Fitting a minibinder to a protein disulfide-isomerase

How does a small protein grip a surface made mostly of loops? This site, on a protein disulfide-isomerase from Eimeriidae, offers a tryptophan beside a cysteine, a phenylalanine, a proline-rich tail and a few charged side chains. A binder has to cover the greasy parts while finding partners for the polar groups it buries.

The target sequence is: MKIPAPPAPVAVSQPAPTTNDGPVKVVVGDTFKSQVLDSGKDVLLLVYAPWCGHCKKLEPTYEEFAKLVAESKSANEALVVAKMDGSANRLPDEKYKVTGFPTVWFFKKGSDTPIEFMGERTANGLASFVQQHSSVSGRLFSP

The starting binder, a helical protein of 87 residues, is: GEEEELDEEMLERFEELWERLMKSGAGARALIYDGHVSMEALILAQFFKNYGLSDDEIGEILELLSKAKSAKEAREILREFLRRRRQ

The two are predicted to dock like this:
Amino acid sequence: MKIPAPPAPVAVSQPAPTTNDGPVKVVVGDTFKSQVLDSGKDVLLLVYAPWCGHCKKLEPTYEEFAKLVAESKSANEALVVAKMDGSANRLPDEKYKVTGFPTVWFFKKGSDTPIEFMGERTANGLASFVQQHSSVSGRLFSP
Amino acid sequence: GEEEELDEEMLERFEELWERLMKSGAGARALIYDGHVSMEALILAQFFKNYGLSDDEIGEILELLSKAKSAKEAREILREFLRRRRQ
């Protein structure tokens, strides 16, 4: 056995990133309220853990979906695609307890109660889910 | 030697933790379930992190442990993992 270093303090939040310009926005505990609940848009939030194999499998699909959103004017104006390390950030309310990773939540604009994605883990599955629950009428993604 | 003795201490603490987590009757299959890693896996991940395993190593050992059929088998899986890790 290696002699372990003293445990680091359990963090309520990771530090917010200095840049957050990619198609998938990074959310941390301290920014969850502003970036998700008060974002002014619908938010799709992937809650992951860095050691989670199924999360790593989902990652390229989630990135593909985020790029589709960024490339569609309608979708980009209506939806933020985001991720948060659920093993390193705490959320303020018991209703945000995850039961496992990955968990993909949809937060409709103005709602603090997520809808969990349970569909096919493909870009089309995510797009269909977002379209179904969208706060805006009309098609988000061009044919 | 000293490395094996320290590993035995970790293995004993691991077995105790494993038994507590698995008392629900769901067993090791509850660690990775239906395309998800469970909250039991999060607890084990923190245990391994406290002993200095990297995120990649944690992901690997959790996959191996998800196949364990008993605490004894889980302990032996971890023992072999630690032995390979030293190489």

Nothing here has been tested at the bench, so every structure and every change in binding is a computed prediction.

At the start, the binder's second and third helices gather around the target's Trp51. The binder loop carrying Gly35, His36 and Val37 lies against the target's Phe101 and hydrogen-bonds to its Arg121. Each round makes a mutation in the best design so far and is judged against that design.

Is predicted binding worse or better with asparagine 50 to proline? Much better. In the binder's second helix, Asn50 only grazes the target's Pro4, whereas the new proline rests against it. Elsewhere, binder Glu9 meets target Ile3, Arg13 hydrogen-bonds to the backbone of target Pro4, and His36 packs against target Pro102. A rigid, nonpolar ring plausibly suits the proline-rich tail and helps it settle along the binder. Pro50 is carried forward.

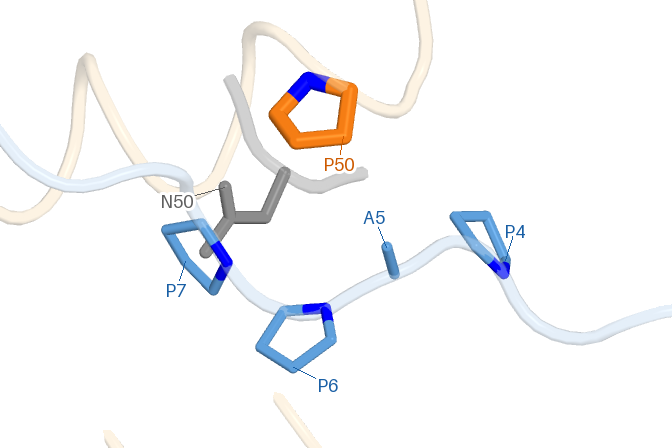
Asparagine 50 to proline, with the old side chain in gray, the new one in orange, and the target's Pro4, Ala5, Pro6 and Pro7 in blue. Here and below, any dashes link polar atoms that lie close in one sampled model; the description keeps to bonds found in a majority of the models.

Might the glutamate 2 to proline variant be expected to bind more poorly? No, binding should be similar. At the start of the first helix, neither side chain holds on to the target. The binder's Phe47 loses contact with target Pro7, at no evident cost, and Glu2 stays.

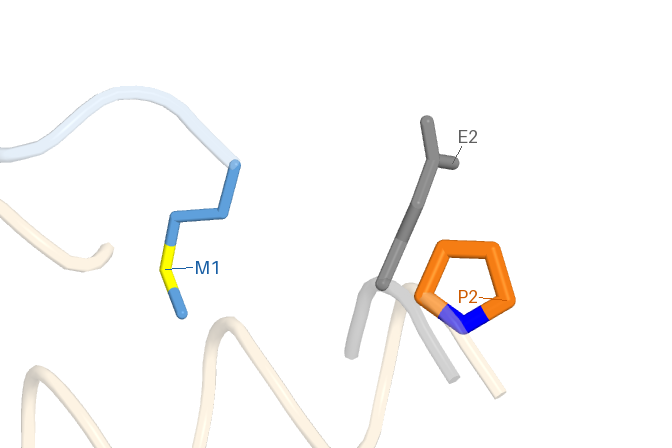
Glutamate 2 to proline, shown with the target's Met1.

Which prediction fits aspartate 55 to glutamine: better, worse or a tie? Worse, by a large margin. Asp55, in the third helix, packs against the target's Pro50 and Trp51, but glutamine keeps only Pro50. Binder Arg13 also loses its bond to the tail, although Met39 gains a backbone hydrogen bond with target Thr99. The longer, neutral side chain seems to fit poorly beside the tryptophan, and Asp55 stays.

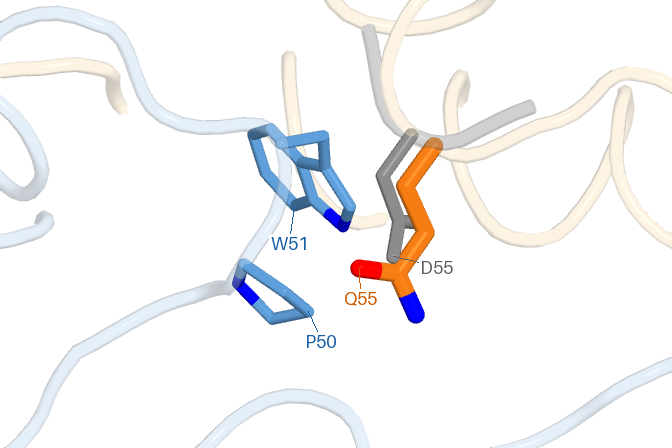
Aspartate 55 to glutamine, shown with the target's Pro50 and Trp51.

Does leucine 42 to asparagine make modelled binding worse or better? Better. Leu42, in the second helix, touches the target's Trp51, Ser87 and Phe101. Asparagine gives up the serine but keeps both aromatic rings, and binder Met39 forms the backbone hydrogen bond with target Thr99. Trading a greasy side chain for a polar one usually looks risky between aromatic rings, but the smaller amide may let the neighboring backbones pair more closely. Asn42 joins Pro50 in the best design so far.

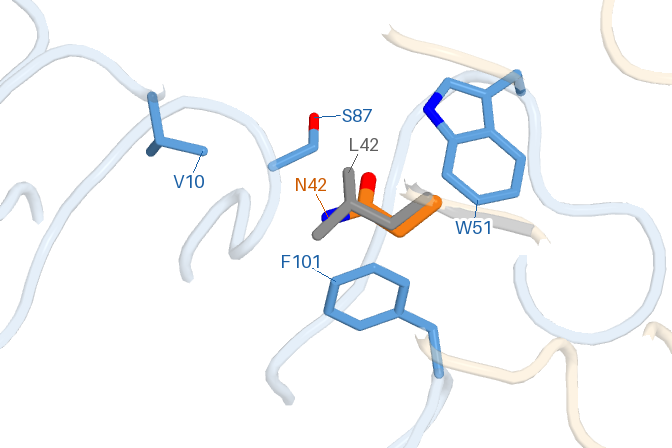
Leucine 42 to asparagine, shown with the target's Val10, Trp51, Ser87 and Phe101.

With Asn42 in place, might glutamate 2 to proline be expected to weaken binding? No, it should be much the same. Glu2 now brushes the target's Met1, and proline makes no lasting contact. So faint a touch appears to be worth little, and the mutation is set aside.

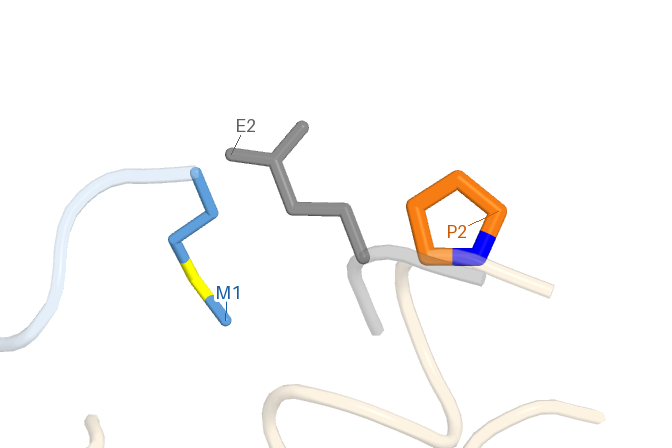
Glutamate 2 to proline, drawn beside the target's Met1.

Would you call predicted binding with glutamate 5 to leucine better, worse or tied? Tied. Neither residue at this first-helix position stays in touch with the target. A greasy side chain presumably needs a surface to cover before it can help, so Glu5 remains.

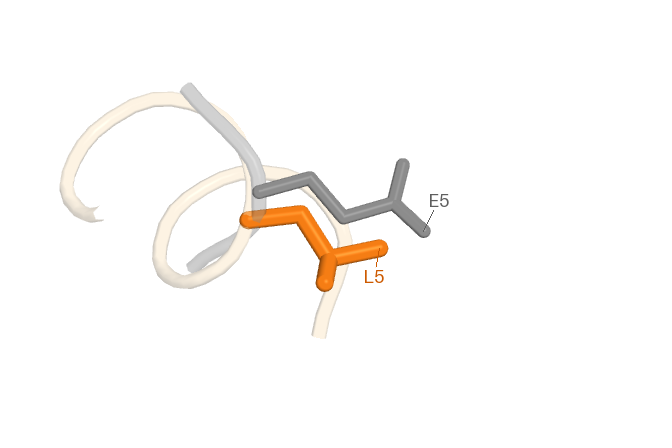
Glutamate 5 to leucine, with no target residue close enough to draw.

Is binding predicted to be worse or better with glutamine 46 to isoleucine? Far worse. Gln46, in the second helix, lightly touches the target's Pro7 and Ser87, while isoleucine skims Pro7, Ala8 and Val10 without packing firmly. Binder His36 also loses a hydrogen bond to target Arg121. A stiff, branched side chain may sit less comfortably here than a flexible polar one, though such light contacts hardly explain the size of the drop. Gln46 is kept.

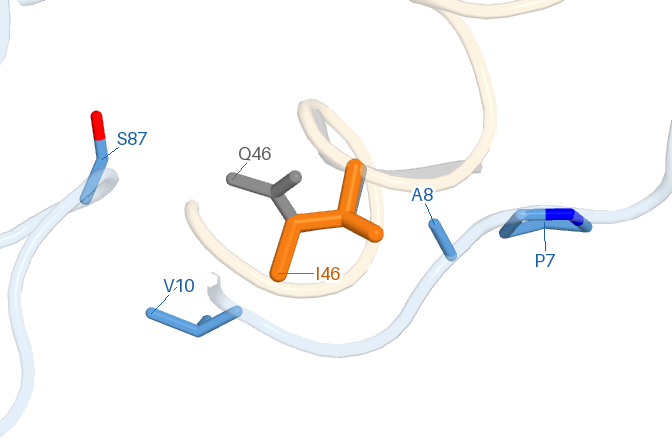
Glutamine 46 to isoleucine, shown with the target's Pro7, Ala8, Val10 and Ser87.

Might the valine 37 to alanine variant be expected to bind more poorly? No, it should bind better. In the binder's loop, Val37 packs against the target's Trp51, Cys52 and Phe101, and its backbone hydrogen-bonds to that of Phe101. Alanine stops packing against Phe101 but preserves the rest. The likely lesson is that space is tight, and a lone methyl group fills it with less crowding. Ala37 is carried forward with Asn42 and Pro50.

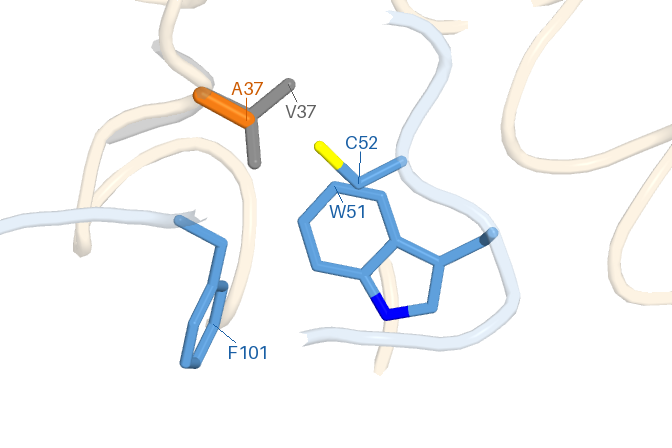
Valine 37 to alanine, shown with the target's Trp51, Cys52 and Phe101.

On this new background, is glutamate 5 to leucine computed to be a gain, a loss or a tie? A tie. Position 5 still has no stable contact with the target, whichever side chain it carries, and the glutamate stays.

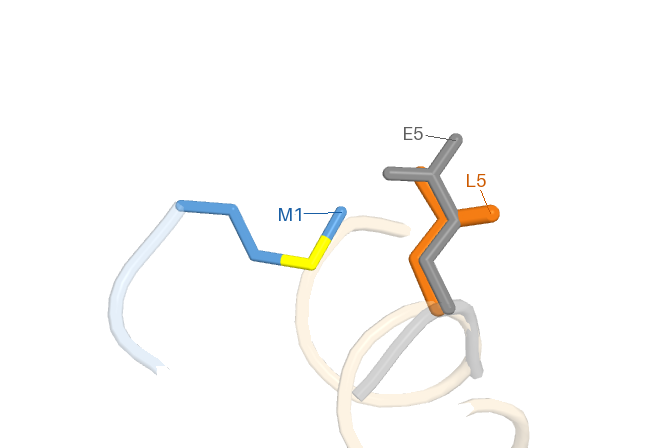
Glutamate 5 to leucine, shown with the target's Met1.

Is modelled binding worse or better with aspartate 55 to tyrosine? Worse. Tyrosine packs against the target's Pro50 and Trp51 just as aspartate does, so the contacts alone do not explain the loss. Both tyrosine and glutamine are larger than aspartate and lack its charge, which suggests that size, charge or both matter here. Asp55 is retained.

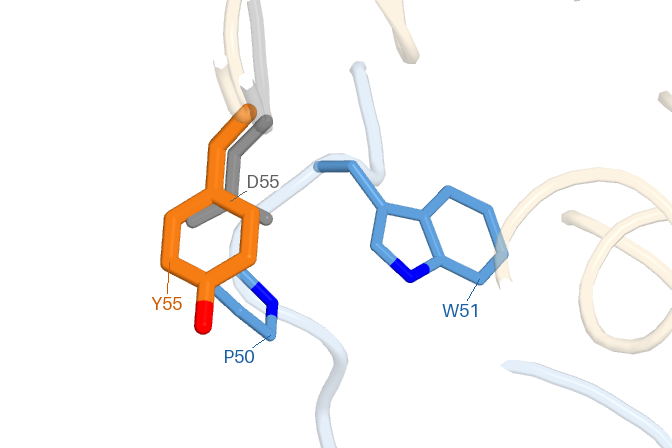
Aspartate 55 to tyrosine, shown with the target's Pro50 and Trp51.

Should we expect poorer binding from alanine 37 to proline? Yes, much poorer. Proline keeps alanine's contacts and adds packing against target Phe101, but its neighbors rearrange. Binder Gly35 trades its hydrogen bond to target Arg121 for one to His54, which binder His36 now touches too, and Met39 loses its backbone bond with target Thr99. The ring probably forces the loop into a less suitable shape. Ala37 stays.

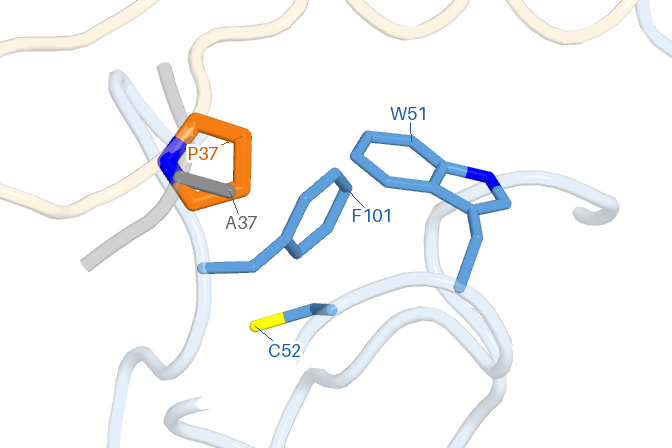
Alanine 37 to proline, shown with the target's Trp51, Cys52 and Phe101.

Which prediction suits methionine 10 to isoleucine: better, worse or a tie? A tie. This exchanges one nonpolar side chain for another in the first helix, and neither settles against the target. The design keeps Met10.

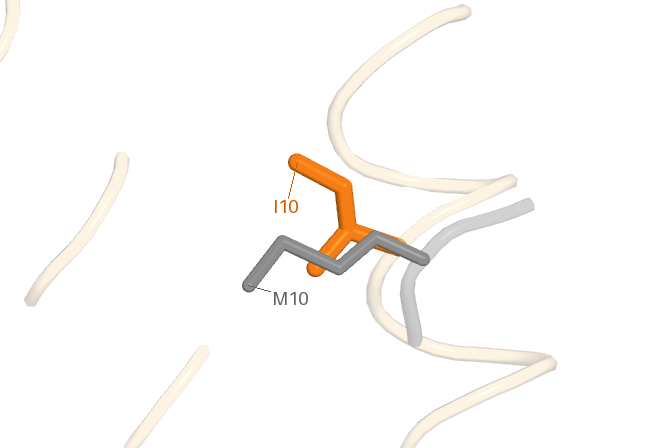
Methionine 10 to isoleucine, with no target residue near enough to appear.

Now that Ala37 is present, is predicted binding worse or better with glutamate 2 to proline? Neither; it is about the same. Both residues remain out of steady reach of the target, which seems indifferent to this position. Glu2 stays.

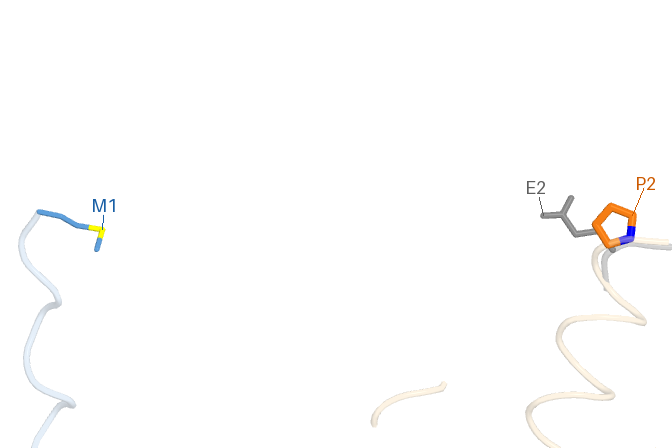
Glutamate 2 to proline, with the target's Met1 alongside.

Might the alanine 37 to isoleucine variant be expected to bind more poorly? Yes, far poorer binding is expected. Isoleucine touches the same target residues, Trp51 and Cys52, and keeps the backbone bond to Phe101, so the contacts show no obvious cause. Crowding is a reasonable inference, since valine also trails alanine and isoleucine is larger still. The mutation is dropped.

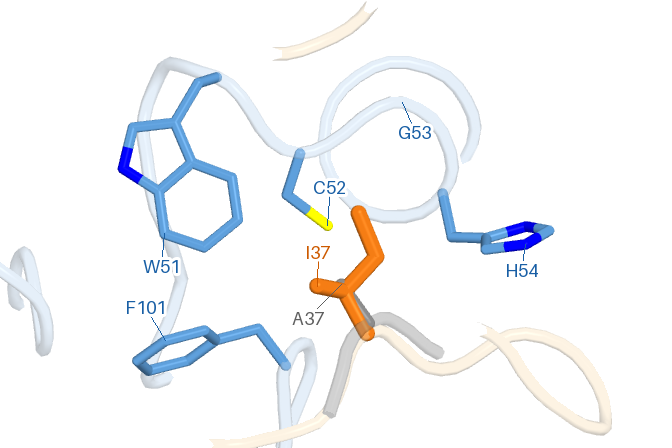
Alanine 37 to isoleucine, shown with the target's Trp51, Cys52, Gly53, His54 and Phe101.

How would you tag predicted binding with alanine 37 to glycine: better, worse or tied? Worse, and greatly so. The backbone bond to target Phe101 survives, but the packing against Trp51 and Cys52 vanishes. Binder Gly35 loses its bond to target Arg121 and Met39 leaves target Val98 and Thr99, while binder Asp34 gains a backbone bond to target His54. Removing the methyl group probably leaves a gap and loosens the loop, so smaller helps only up to a point. Ala37 remains.

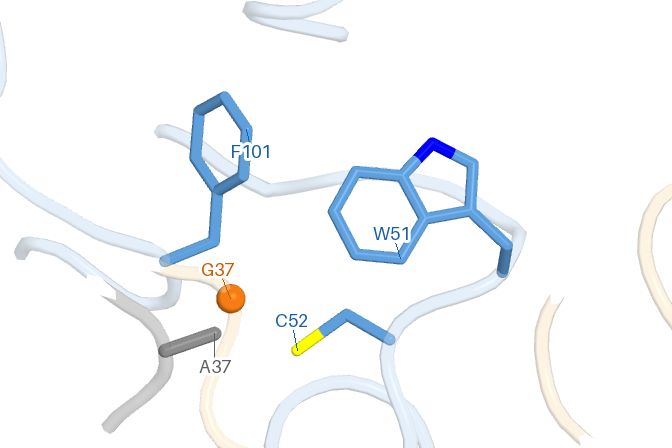
Alanine 37 to glycine, shown with the target's Trp51, Cys52 and Phe101.

Is computed binding worse or better with alanine 26 to lysine? Neither; it is essentially unchanged. This binder loop position makes no lasting contact before or after, so the added charge apparently finds no partner on the target. Ala26 stays.

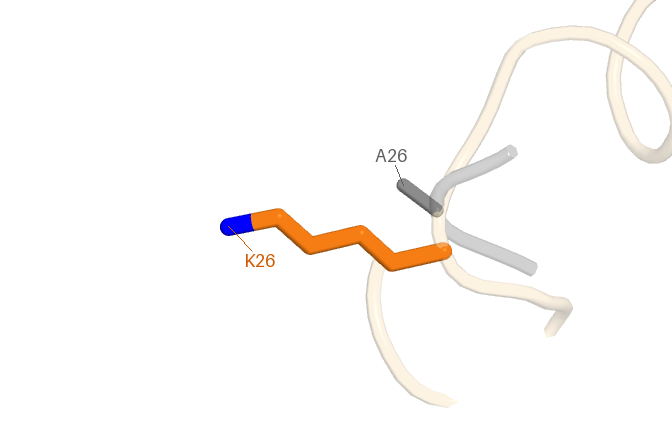
Alanine 26 to lysine, with no target residue close enough to show.

Might arginine 13 to lysine be expected to weaken binding? No, binding should be similar. Arg13, in the first helix, hydrogen-bonds to the backbone of the target's Pro4, and the shorter lysine lets go. A bond at the edge of an interface competes with water, which may be why it counts for little. Arg13 is kept.

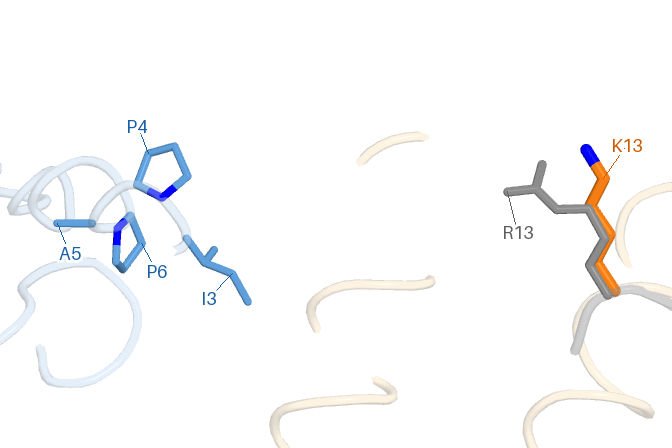
Arginine 13 to lysine, shown with the target's Ile3, Pro4, Ala5 and Pro6.

Is glutamate 9 to methionine predicted to be better, worse or a tie? A tie. Glu9, also in the first helix, leans on the target's Ile3, while methionine finds no stable contact despite being greasier. This touch on the tail also seems dispensable, and Glu9 stays.

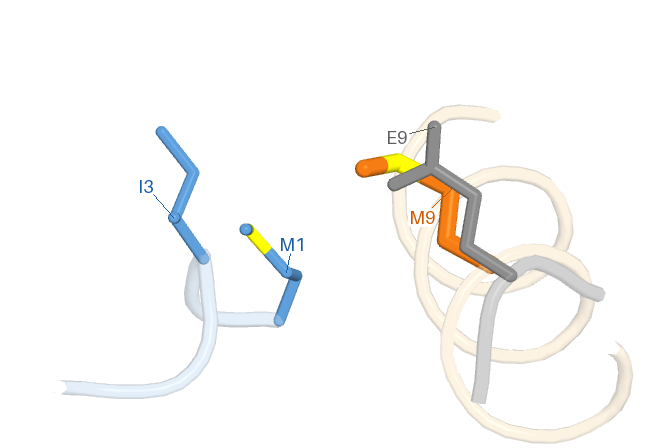
Glutamate 9 to methionine, shown with the target's Met1 and Ile3.

Is predicted binding worse or better with alanine 37 to serine? Neither; the two are about level. Serine preserves the packing against the target's Trp51 and Cys52 and the backbone bond to Phe101. It is close to alanine in size, which suggests that fit matters more here than being strictly nonpolar. With no clear gain, Ala37 stays.

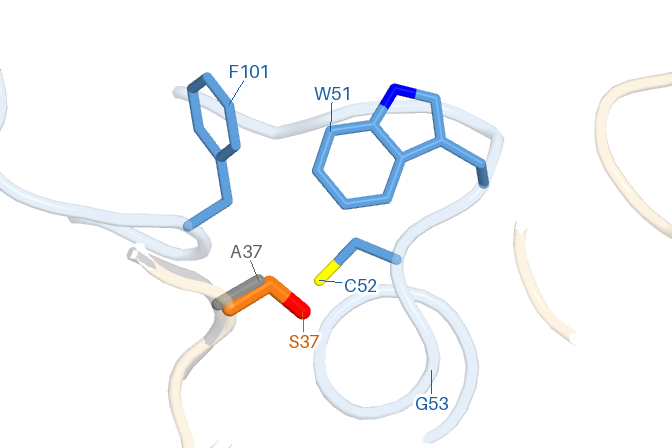
Alanine 37 to serine, shown with the target's Trp51, Cys52, Gly53 and Phe101.

The best design overall combines asparagine 50 to proline, leucine 42 to asparagine and valine 37 to alanine. It is predicted to bind far better than the starting design, and its interface is modelled with confidence.

Its sequence is: GEEEELDEEMLERFEELWERLMKSGAGARALIYDGHASMEANILAQFFKPYGLSDDEIGEILELLSKAKSAKEAREILREFLRRRRQ

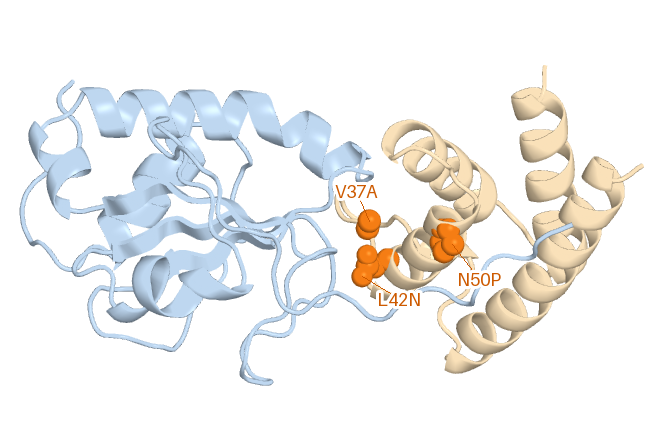
The whole final complex, with the target in pale blue, the binder in pale orange, and the side chains that differ from the start as orange spheres.

So what does this target want from a binder? The predictions favor a close fit around the target's Trp51, supplied by binder Ala37, Ala41, Asn42, Ala45, Asp55, Ile58 and Leu62. Beside it, backbone hydrogen bonds join binder Gly35 to target Arg121, Ala37 to Phe101, and Met39 to Thr99. Binder His36 covers target Phe101 and Pro102, and Asp56 forms a salt bridge with target Lys56, though neither binder position has been varied.

The predictions favor a small side chain at binder position 37, either alanine or serine, and the compact asparagine over leucine at 42. They favor the short, acidic aspartate at 55, glutamine over isoleucine at 46, and proline at 50, against the target's proline-rich tail. Changes at binder positions 2, 5, 9, 10, 13 and 26 make little computed difference. The choices to avoid, on these predictions, are branched side chains, proline or glycine at 37, glutamine or tyrosine at 55, and isoleucine at 46. Throughout, the modelled site rewards a side chain that fits its space more than one that simply adds greasy bulk.